How does a small protein grip a surface where greasy side chains lie among loops with exposed backbone? The former call for nonpolar partners and the latter for hydrogen bonds. Such a site is found on the target here, the pentacotripeptide-repeat region of a PRORP domain-containing protein from Selaginella moellendorffii. All the structures and binding effects below are computed predictions, not measurements.

Target sequence: MPGRNLISWNAMLTAYARAGHVLEASKMFESIPERDIVAWNSMIDAFSENGEIAKAQEVFDRMAARNAIANSVTFLGVLCGCCHGGRIAKARQHFLSMIGDYGVAPIYEHYRCLIDALGRAKQLEQAEDLMWSMPFLPDVHAWTSLLSACRVLGDVERGSRIAKKIVELFPKDPASYLLVSNMVTYKTDL

Starting binder, 63 residues: MLTKKEAEELKQRFLRFARLELKLNPGLEPIIRRFFEQHLEQTGLDDPDFRREFERVVREARQ

Predicted complex (target, then binder):
């Protein structure tokens, strides 16, 4: 459609991507006369969310070849794709490249993606270390997610420390109230 | 918004991040300085003591 603006193209691309119609999203993407960063990021996210990690990487590589400037959202899409695919080493490589090669500052969501992926991969020590070392204050949701991973994997000592931290940091949050109740039940199971 | 304790923790977290990145690659100094200014803008934690501590981290990484 000659004369259709990027807002219309990007809206349609996003709609197809969210519906899981990756082939249709890809055809739409290839039809855009002049792609902006939103179009590039939408396609990367579409492939990443649908498990097409290699294709997300190909779109990223095309971005670089076209001198399109990757941003924090670009790297979030690539990182989350690797993390969903369990490719944590590759995700770390992208994280390092984001800083060193692209000069893009990490955002909270970059760290959350890595932490959540580490938790799913049963690497709880590394997940907790990152939670403490990241240059952001973790919210109650981040801590609760790590606690859930501890409980699933039976890491009782780490889970107990994290539960205490949640109660300490977020005493008015409903999650803290439930954790106090669970701590009492946990002790009686011994 | 941020308590005094939370503000201090956030400052220390950034200084640790900067120290680690510069230790791994000292050539990142211009990039890390830009990140520091972005951090100050986003958090509002811009004060002379924090800037002084950041400059100390940078100076130590050069050695």
């Amino acid at each position: 459609m000659p004369g259709r603006n990027l807002i219309s193209w990007n809206a349609m691309l996003t709609a197809y991507a969210r519906a899981g119609h990756v082939l249709e999203a890809s055809k739409m993407f290839e039809s855009i006369p002049e792609r902006d960063i939103v179009a590039w990021n939408s396609m990367i996210d579409a492939f990443s969310e649908n498990g097409e990690i290699a294709k997300a990487q190909e779109v990223f590589d095309r971005m670089a070849a076209r001198n399109a400037i990757a941003n924090s959202v670009t790297f979030l899409g690539v990182l989350c794709g690797c993390c969903h695919g369990g490719r944590i080493a590759k995700a770390r490589q992208h994280f390092l490249s984001m800083i060193g090669d692209y000069g893009v500052a990490p955002i909270y969501e970059h760290y959350r993606c890595l932490i959540d992926a580490l938790g799913r991969a049963k690497q709880l020590e590394q997940a907790e270390d990152l939670m403490w070392s990241m240059p952001f204050l973790p919210d109650v949701h981040a801590w609760t997610s790590l606690l859930s991973a501890c409980r699933v994997l039976g890491d009782v000592e780490r889970g107990s420390r994290i539960a205490k931290k949640i109660v300490e940091l977020f005493p008015k949050d409903p999650a803290s109230y439930l954790l106090v109740s669970n701590m009492v039940t946990y002790k009686t199971d011994l | 918004m941020l308590t005094k304790k939370e503000a201090e923790e956030l400052k220390q977290r950034f200084l640790r991040f900067a120290r680690l990145e510069l230790k791994l690659n000292p050539g990142l100094e211009p990039i890390i300085r830009r990140f520091f200014e972005q951090h100050l803008e986003q958090t509002g934690l811009d004060d002379p003591d924090f800037r002084r501590e950041f400059e100390r981290v940078v100076r130590e990484a050069r050695q």

The binder meets the target with its first and second helices. Each round mutates the baseline, the best design so far.

To begin simply, what do R16G, I31F and Q38H do to predicted affinity? The binder's R16 hydrogen-bonds to the target's W132 backbone, I31 rests on target G103, and Q38 grazes target A105. Predicted affinity falls. F31 spreads over the target's I99 and G103 through P106, but G16 loses contact, and the binder's R13, F17 and F35 each give up some packing. The new ring may crowd its neighbours, and glycine may loosen the first helix.

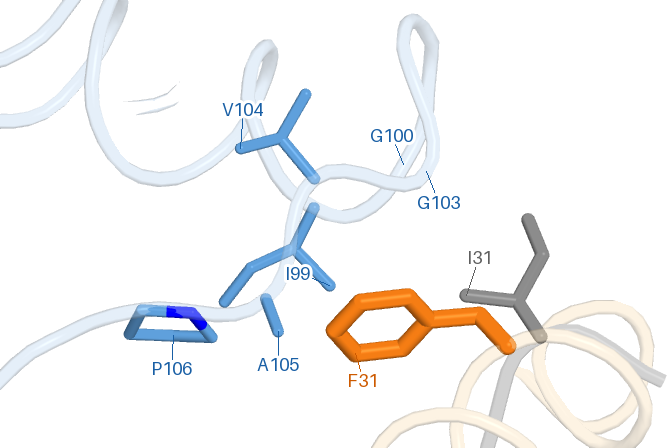
I31F beside target I99, G100 and G103 through P106, with the old side chain gray, the new one orange and target residues blue, as in all close-ups. Throughout, dashed lines are the polar contacts of just the one model drawn; only those that persist from model to model count as bonds in the text.

How would modelled binding shift with E9R, F17Y and I31V? The binder's E9 lies against target L137, F17 against target P106 and P135, and I31 against target G103. It is predicted to weaken greatly. The binder docks differently, with Y17 on target L130, V31 on target L96, and R9 near the target's like-charged K165. Repulsion or a poorer fit at position 17 could be responsible.

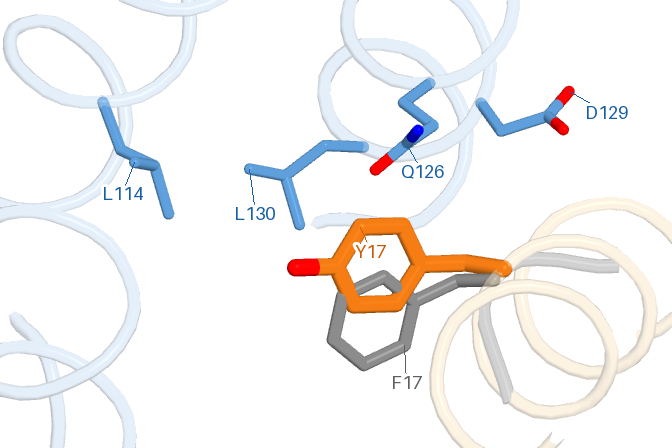
F17Y near target L114, Q126, D129 and L130, with the old binder overlaid on the new pose.

Are E6K, R34Y and F35M expected to make a weaker binder or a stronger one? The binder's E6 touches target L137, R34 hydrogen-bonds to the target's G103 backbone, and F35 covers target I99 and G103 through P106. A much weaker one, by prediction. K6 still touches L137, but Y34 merely leans on A105, and M35 reaches only A105 and P106. The second helix has probably lost much of its hold on this loop.

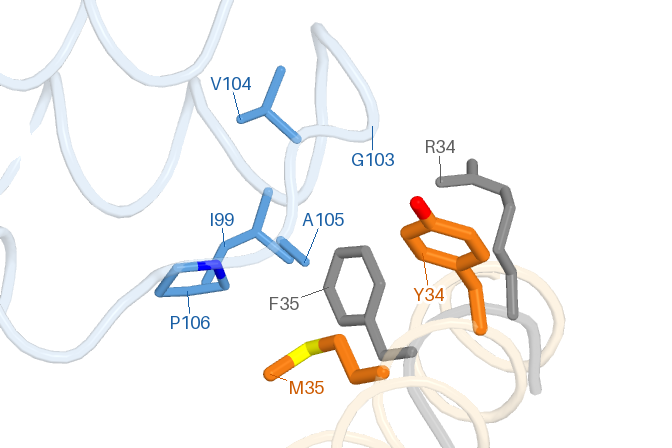
F35M and R34Y beside target I99 and G103 through P106.

A colleague asks whether the R13F, F17N variant is predicted to bind better or worse: what is the answer? The binder's R13 hydrogen-bonds to the backbone of target M131, W132, M134 and F136, while F17 sits on target P106 and P135. Far worse, the model says, and no reliable pose emerges. Phenylalanine's side chain cannot donate hydrogen bonds, and asparagine is probably a poor cover for proline rings.

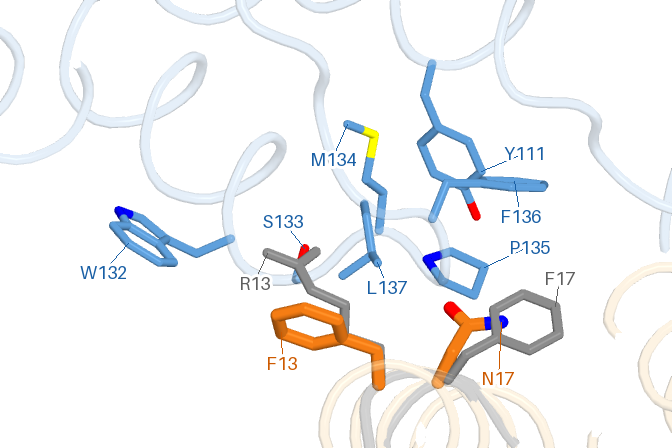
R13F and F17N near target Y111 and W132 through L137, with the variant overlaid on the earlier pose.

Is the combination L2I, R13V and R34Q enhancing, reducing or neutral? The binder's L2 brushes target L137, and R13 and R34 both bond to target backbone. It is strongly reducing in the prediction. The binder relocates, placing I2 on target A19 and V13 on target A15, while Q34 finds no lasting partner. Removing both arginines plausibly unmoors it.

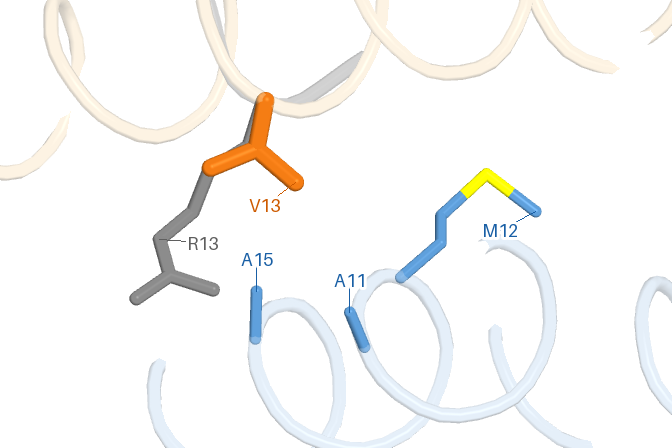
R13V near target A11, M12 and A15, with the old binder overlaid on the new pose.

What, in short, follows from L24I, H39Y and L40A? None of these binder residues has a lasting contact with the target. Predicted binding is about the same, so the baseline stays. Y39 now lies on target P135 and hydrogen-bonds to its backbone, and the binder's R13 adds packing on target M134. These gains may be small, or offset by the other mutations.

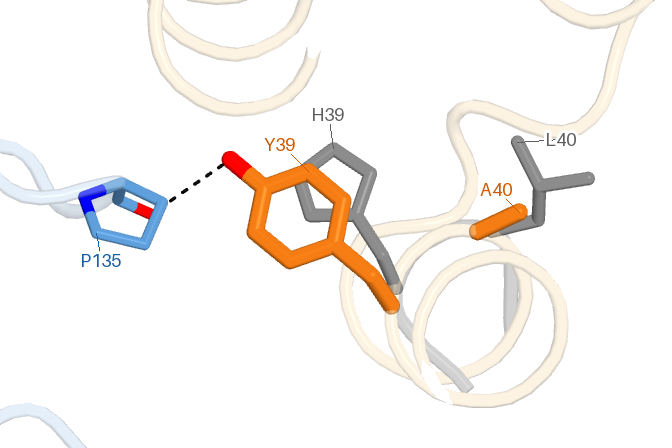
H39Y and L40A shown with target P135.

What do R19A and L24R do to computed affinity? Neither R19 nor L24 of the binder touches the target steadily. Predicted affinity rises, and both mutations enter the baseline. A19 remains out of contact, while R24 lies against target L96. Arginine's long hydrocarbon stem may extend the interface, although removing R19 could also contribute.

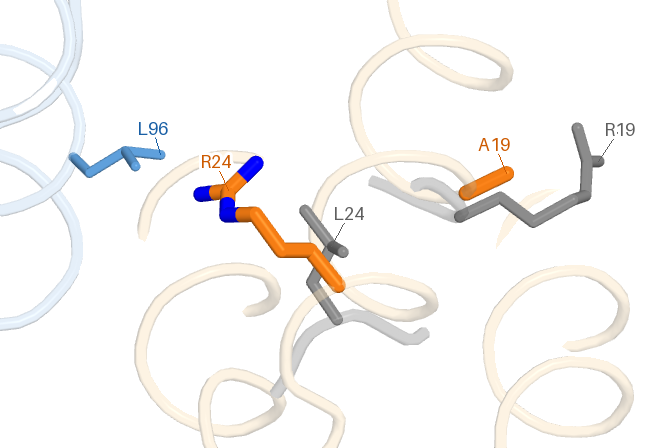
L24R and R19A shown with target L96.

How would predicted binding respond to R13M, R34Q and F35L? The binder's R13 bonds to the backbone around target M134, R34 bonds to target G103, and F35 covers the target's G103 loop and I99. It is expected to weaken sharply. The model settles on no dependable arrangement. Methionine offers length without hydrogen-bond donors, and the shorter glutamine and smaller leucine probably compound the loss.

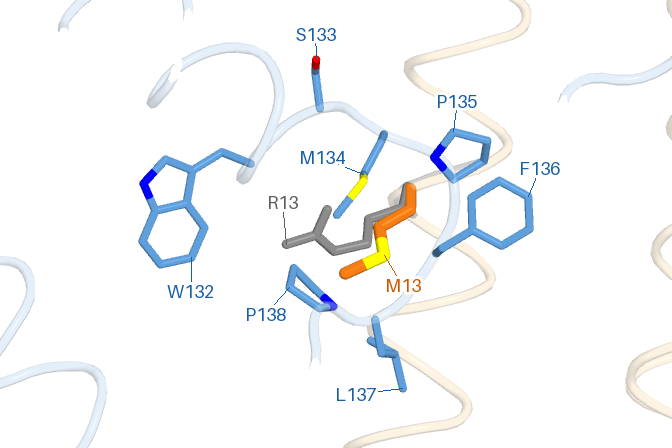
R13M near target W132 through P138, with the variant overlaid on the earlier pose.

Are L10F, R24K and R34K expected to weaken the binder or strengthen it? Its L10 nestles against target F136 and L137, R24 meets target L96, and R34 bonds to target G103. They weaken predicted binding greatly. In a changed pose, F10 meets target W132, K34 lies on target I99 and G100, and K24 bonds to target Q126 but nears the positive R92. Keeping the charges is not enough, perhaps because lysine lacks arginine's flat head or F10 is too bulky.

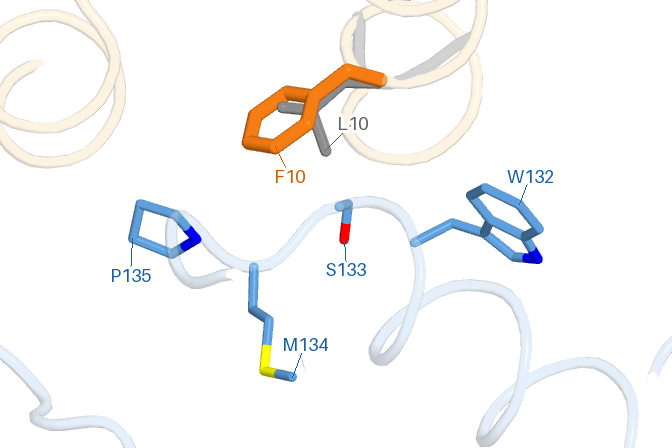
L10F near target W132 through P135, with the old binder overlaid on the new pose.

What should a colleague expect of F14E with F17W? The binder's F14 skims target P135, and F17 rests on target P106 and P135. Much poorer binding is predicted. Yet W17 keeps both prolines and adds a hydrogen bond to target Y111, so the contacts do not explain the result. Putting a charge in place of F14 might disturb the binder's own core.

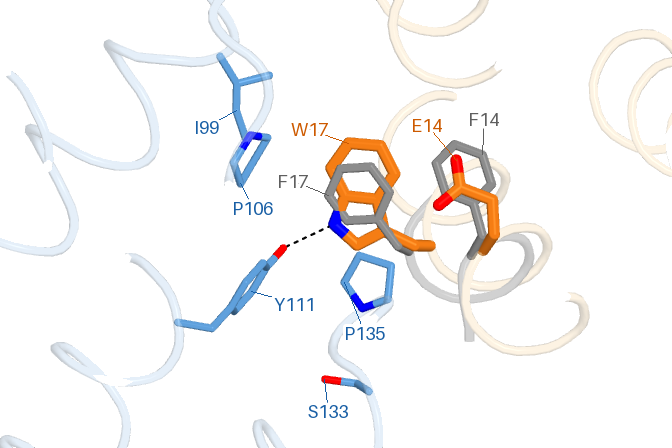
F17W and F14E near target I99, P106, Y111, S133 and P135.

How should F17G with I31V be classified? The binder's F17 spans target P106 and P135, and I31 touches target G103. The pair is strongly affinity-reducing in the model. The pose slips, G17 only grazes target S133, and the binder's R34 loses its bond to G103. Deleting the ring probably leaves a gap that the smaller V31 does nothing to fill.

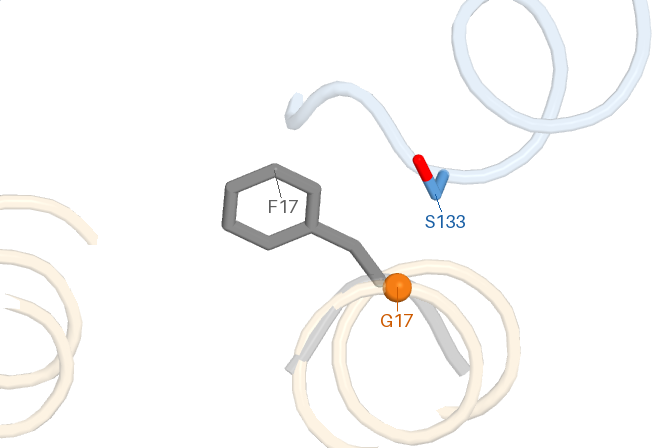
F17G near target S133, with the old binder overlaid on the new pose.

What is the net effect of K5R, E9L and F17M? The binder's K5 brushes target E168, E9 lies on target L137, and F17 covers target P106 and P135. Predicted binding is much reduced, with no trustworthy pose. Flexible methionine may be a poor substitute for a flat ring, but the other mutations cannot be excluded.

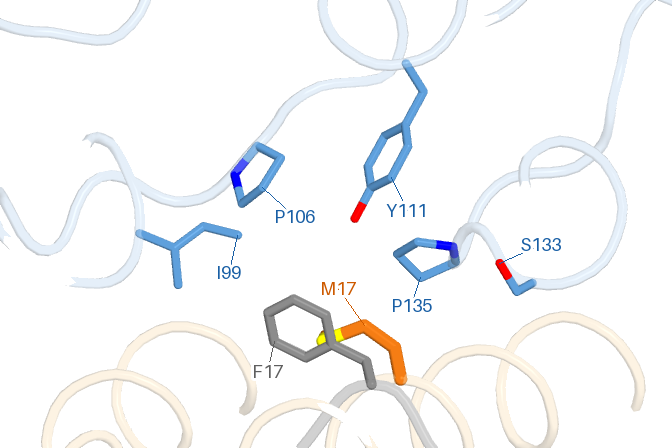
F17M near target I99, P106, Y111, S133 and P135.

What happens to modelled affinity with L10V, R13Q and R24K? The binder's L10 contacts target F136 and L137, R13 bonds to the neighbouring target backbone, and R24 touches target L96. Predicted affinity drops steeply, and the binder's placement becomes uncertain. Glutamine can donate hydrogen bonds, but it is shorter and uncharged, and probably cannot reproduce arginine's network.

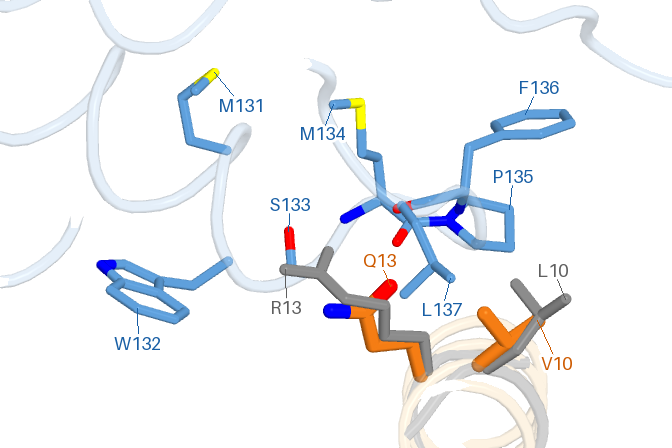
R13Q and L10V near target M131 through L137, with the variant overlaid on the earlier pose.

How would computed binding move with K5R and E21D? The binder's K5 and E21 make only glancing contact, with target E168 and I99 respectively. It is expected to weaken severely, and no convincing pose is found. Such faint contacts do not account for this. Aspartate suits helices less well than glutamate, which is one possible cause.

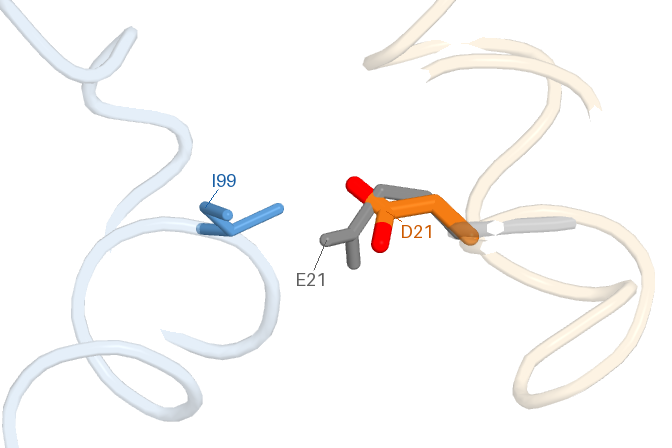
E21D near target I99, with the variant overlaid on the earlier pose.

Are R16L, E21Q and H39Y expected to make a weaker binder or a stronger one? The binder's R16 bonds to the target's W132 backbone and touches S133, E21 grazes target I99, and H39 has no regular partner. A stronger one, by prediction, and all three join the baseline. L16 keeps the S133 contact without the hydrogen bond, Q21 skims target L96 and I99, and Y39 stacks against target P135 and bonds to its backbone. Leucine, unlike the earlier glycine, supports a helix, and Q21 removes a charge beside greasy residues. Credit cannot be divided, and H39Y earlier brought no net gain in different company.

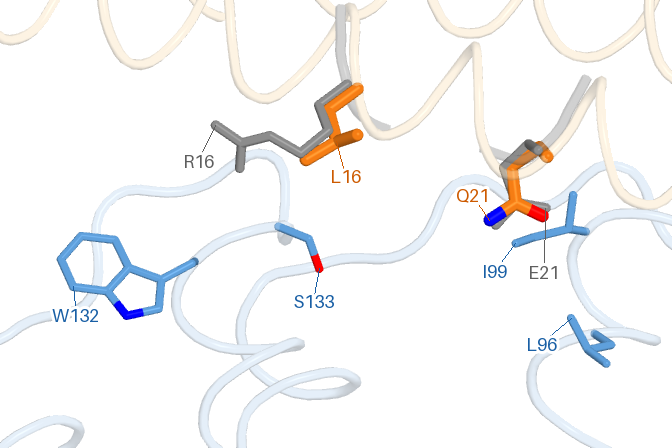
R16L and E21Q near target L96, I99, W132 and S133.

If a colleague proposes E9M with R13F, how will it compare? The binder's E9 touches target L137, and R13 bonds to the backbone of target M131, W132, M134 and F136. It is predicted to bind far more poorly, and its pose is unresolved. Extra nonpolar surface apparently cannot make up for those hydrogen bonds.

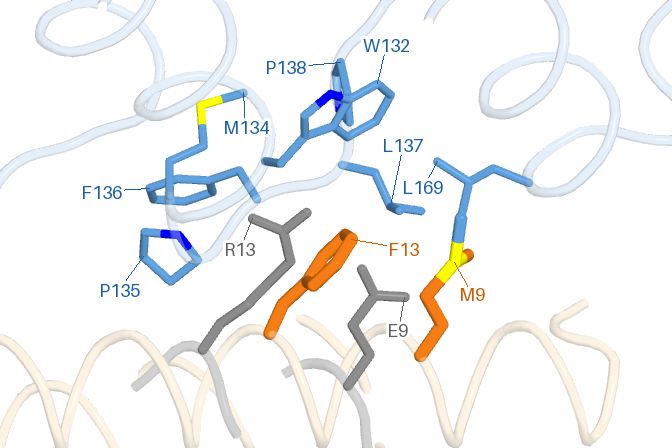
R13F and E9M near target W132, M134 through P138, and L169.

Which class fits E9I, R13F and F35Y? The binder's E9 meets target L137, R13 holds the backbone around target M134, and F35 covers target I99 and G103 through A105. They are strongly affinity-reducing in the prediction, with no credible pose. Losing R13 is the likeliest cause, so little can be concluded about Y35.

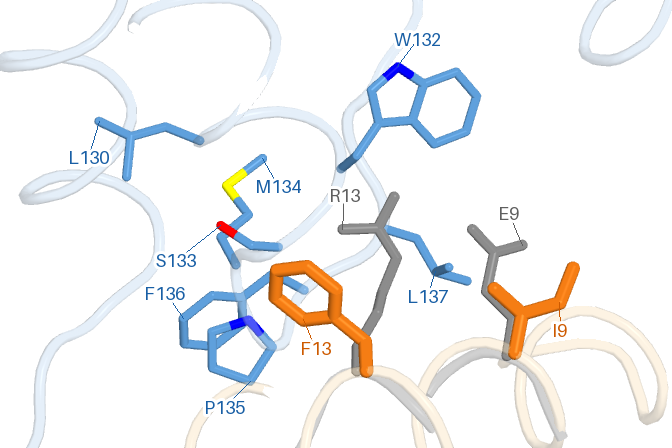
R13F and E9I near target L130 and W132 through L137, with the variant overlaid on the earlier pose.

The best design carries R16L, R19A, E21Q, L24R and H39Y. It is predicted to bind far better than the start, through a confidently modelled interface.

Final binder: MLTKKEAEELKQRFLLFAALQLKRNPGLEPIIRRFFEQYLEQTGLDDPDFRREFERVVREARQ

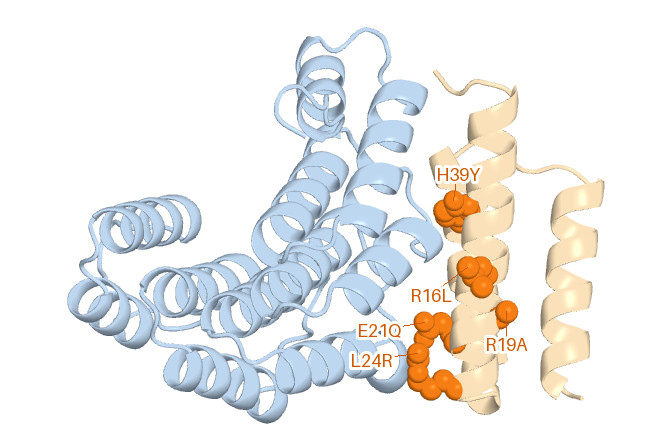
The final complex, with the target pale blue, the binder pale orange, and side chains that differ from the start as orange spheres.

What, then, does this target want? The predictions favor arginine at binder position 13, donating hydrogen bonds to the backbone of target M131, W132, M134 and F136. They favor phenylalanine at 17, against target I99, P106 and P135, and at 35, over target I99 and G103 through A105, with R34 bonded to the G103 backbone. Every variant replacing one of these binder residues fares far worse, though always alongside other mutations.

Around that core, the favored binder keeps L10 on target F136 and L137, F14 on target P135, and I31 on target G103. At the edges it has leucine at 16 against target S133, arginine at 24 against target L96, neutral glutamine at 21, and tyrosine at 39 on target P135. The predictions argue against glycine in the first helix, a charge at 14, lysine in place of the contacting arginines, and trading the core's backbone hydrogen bonds for nonpolar bulk.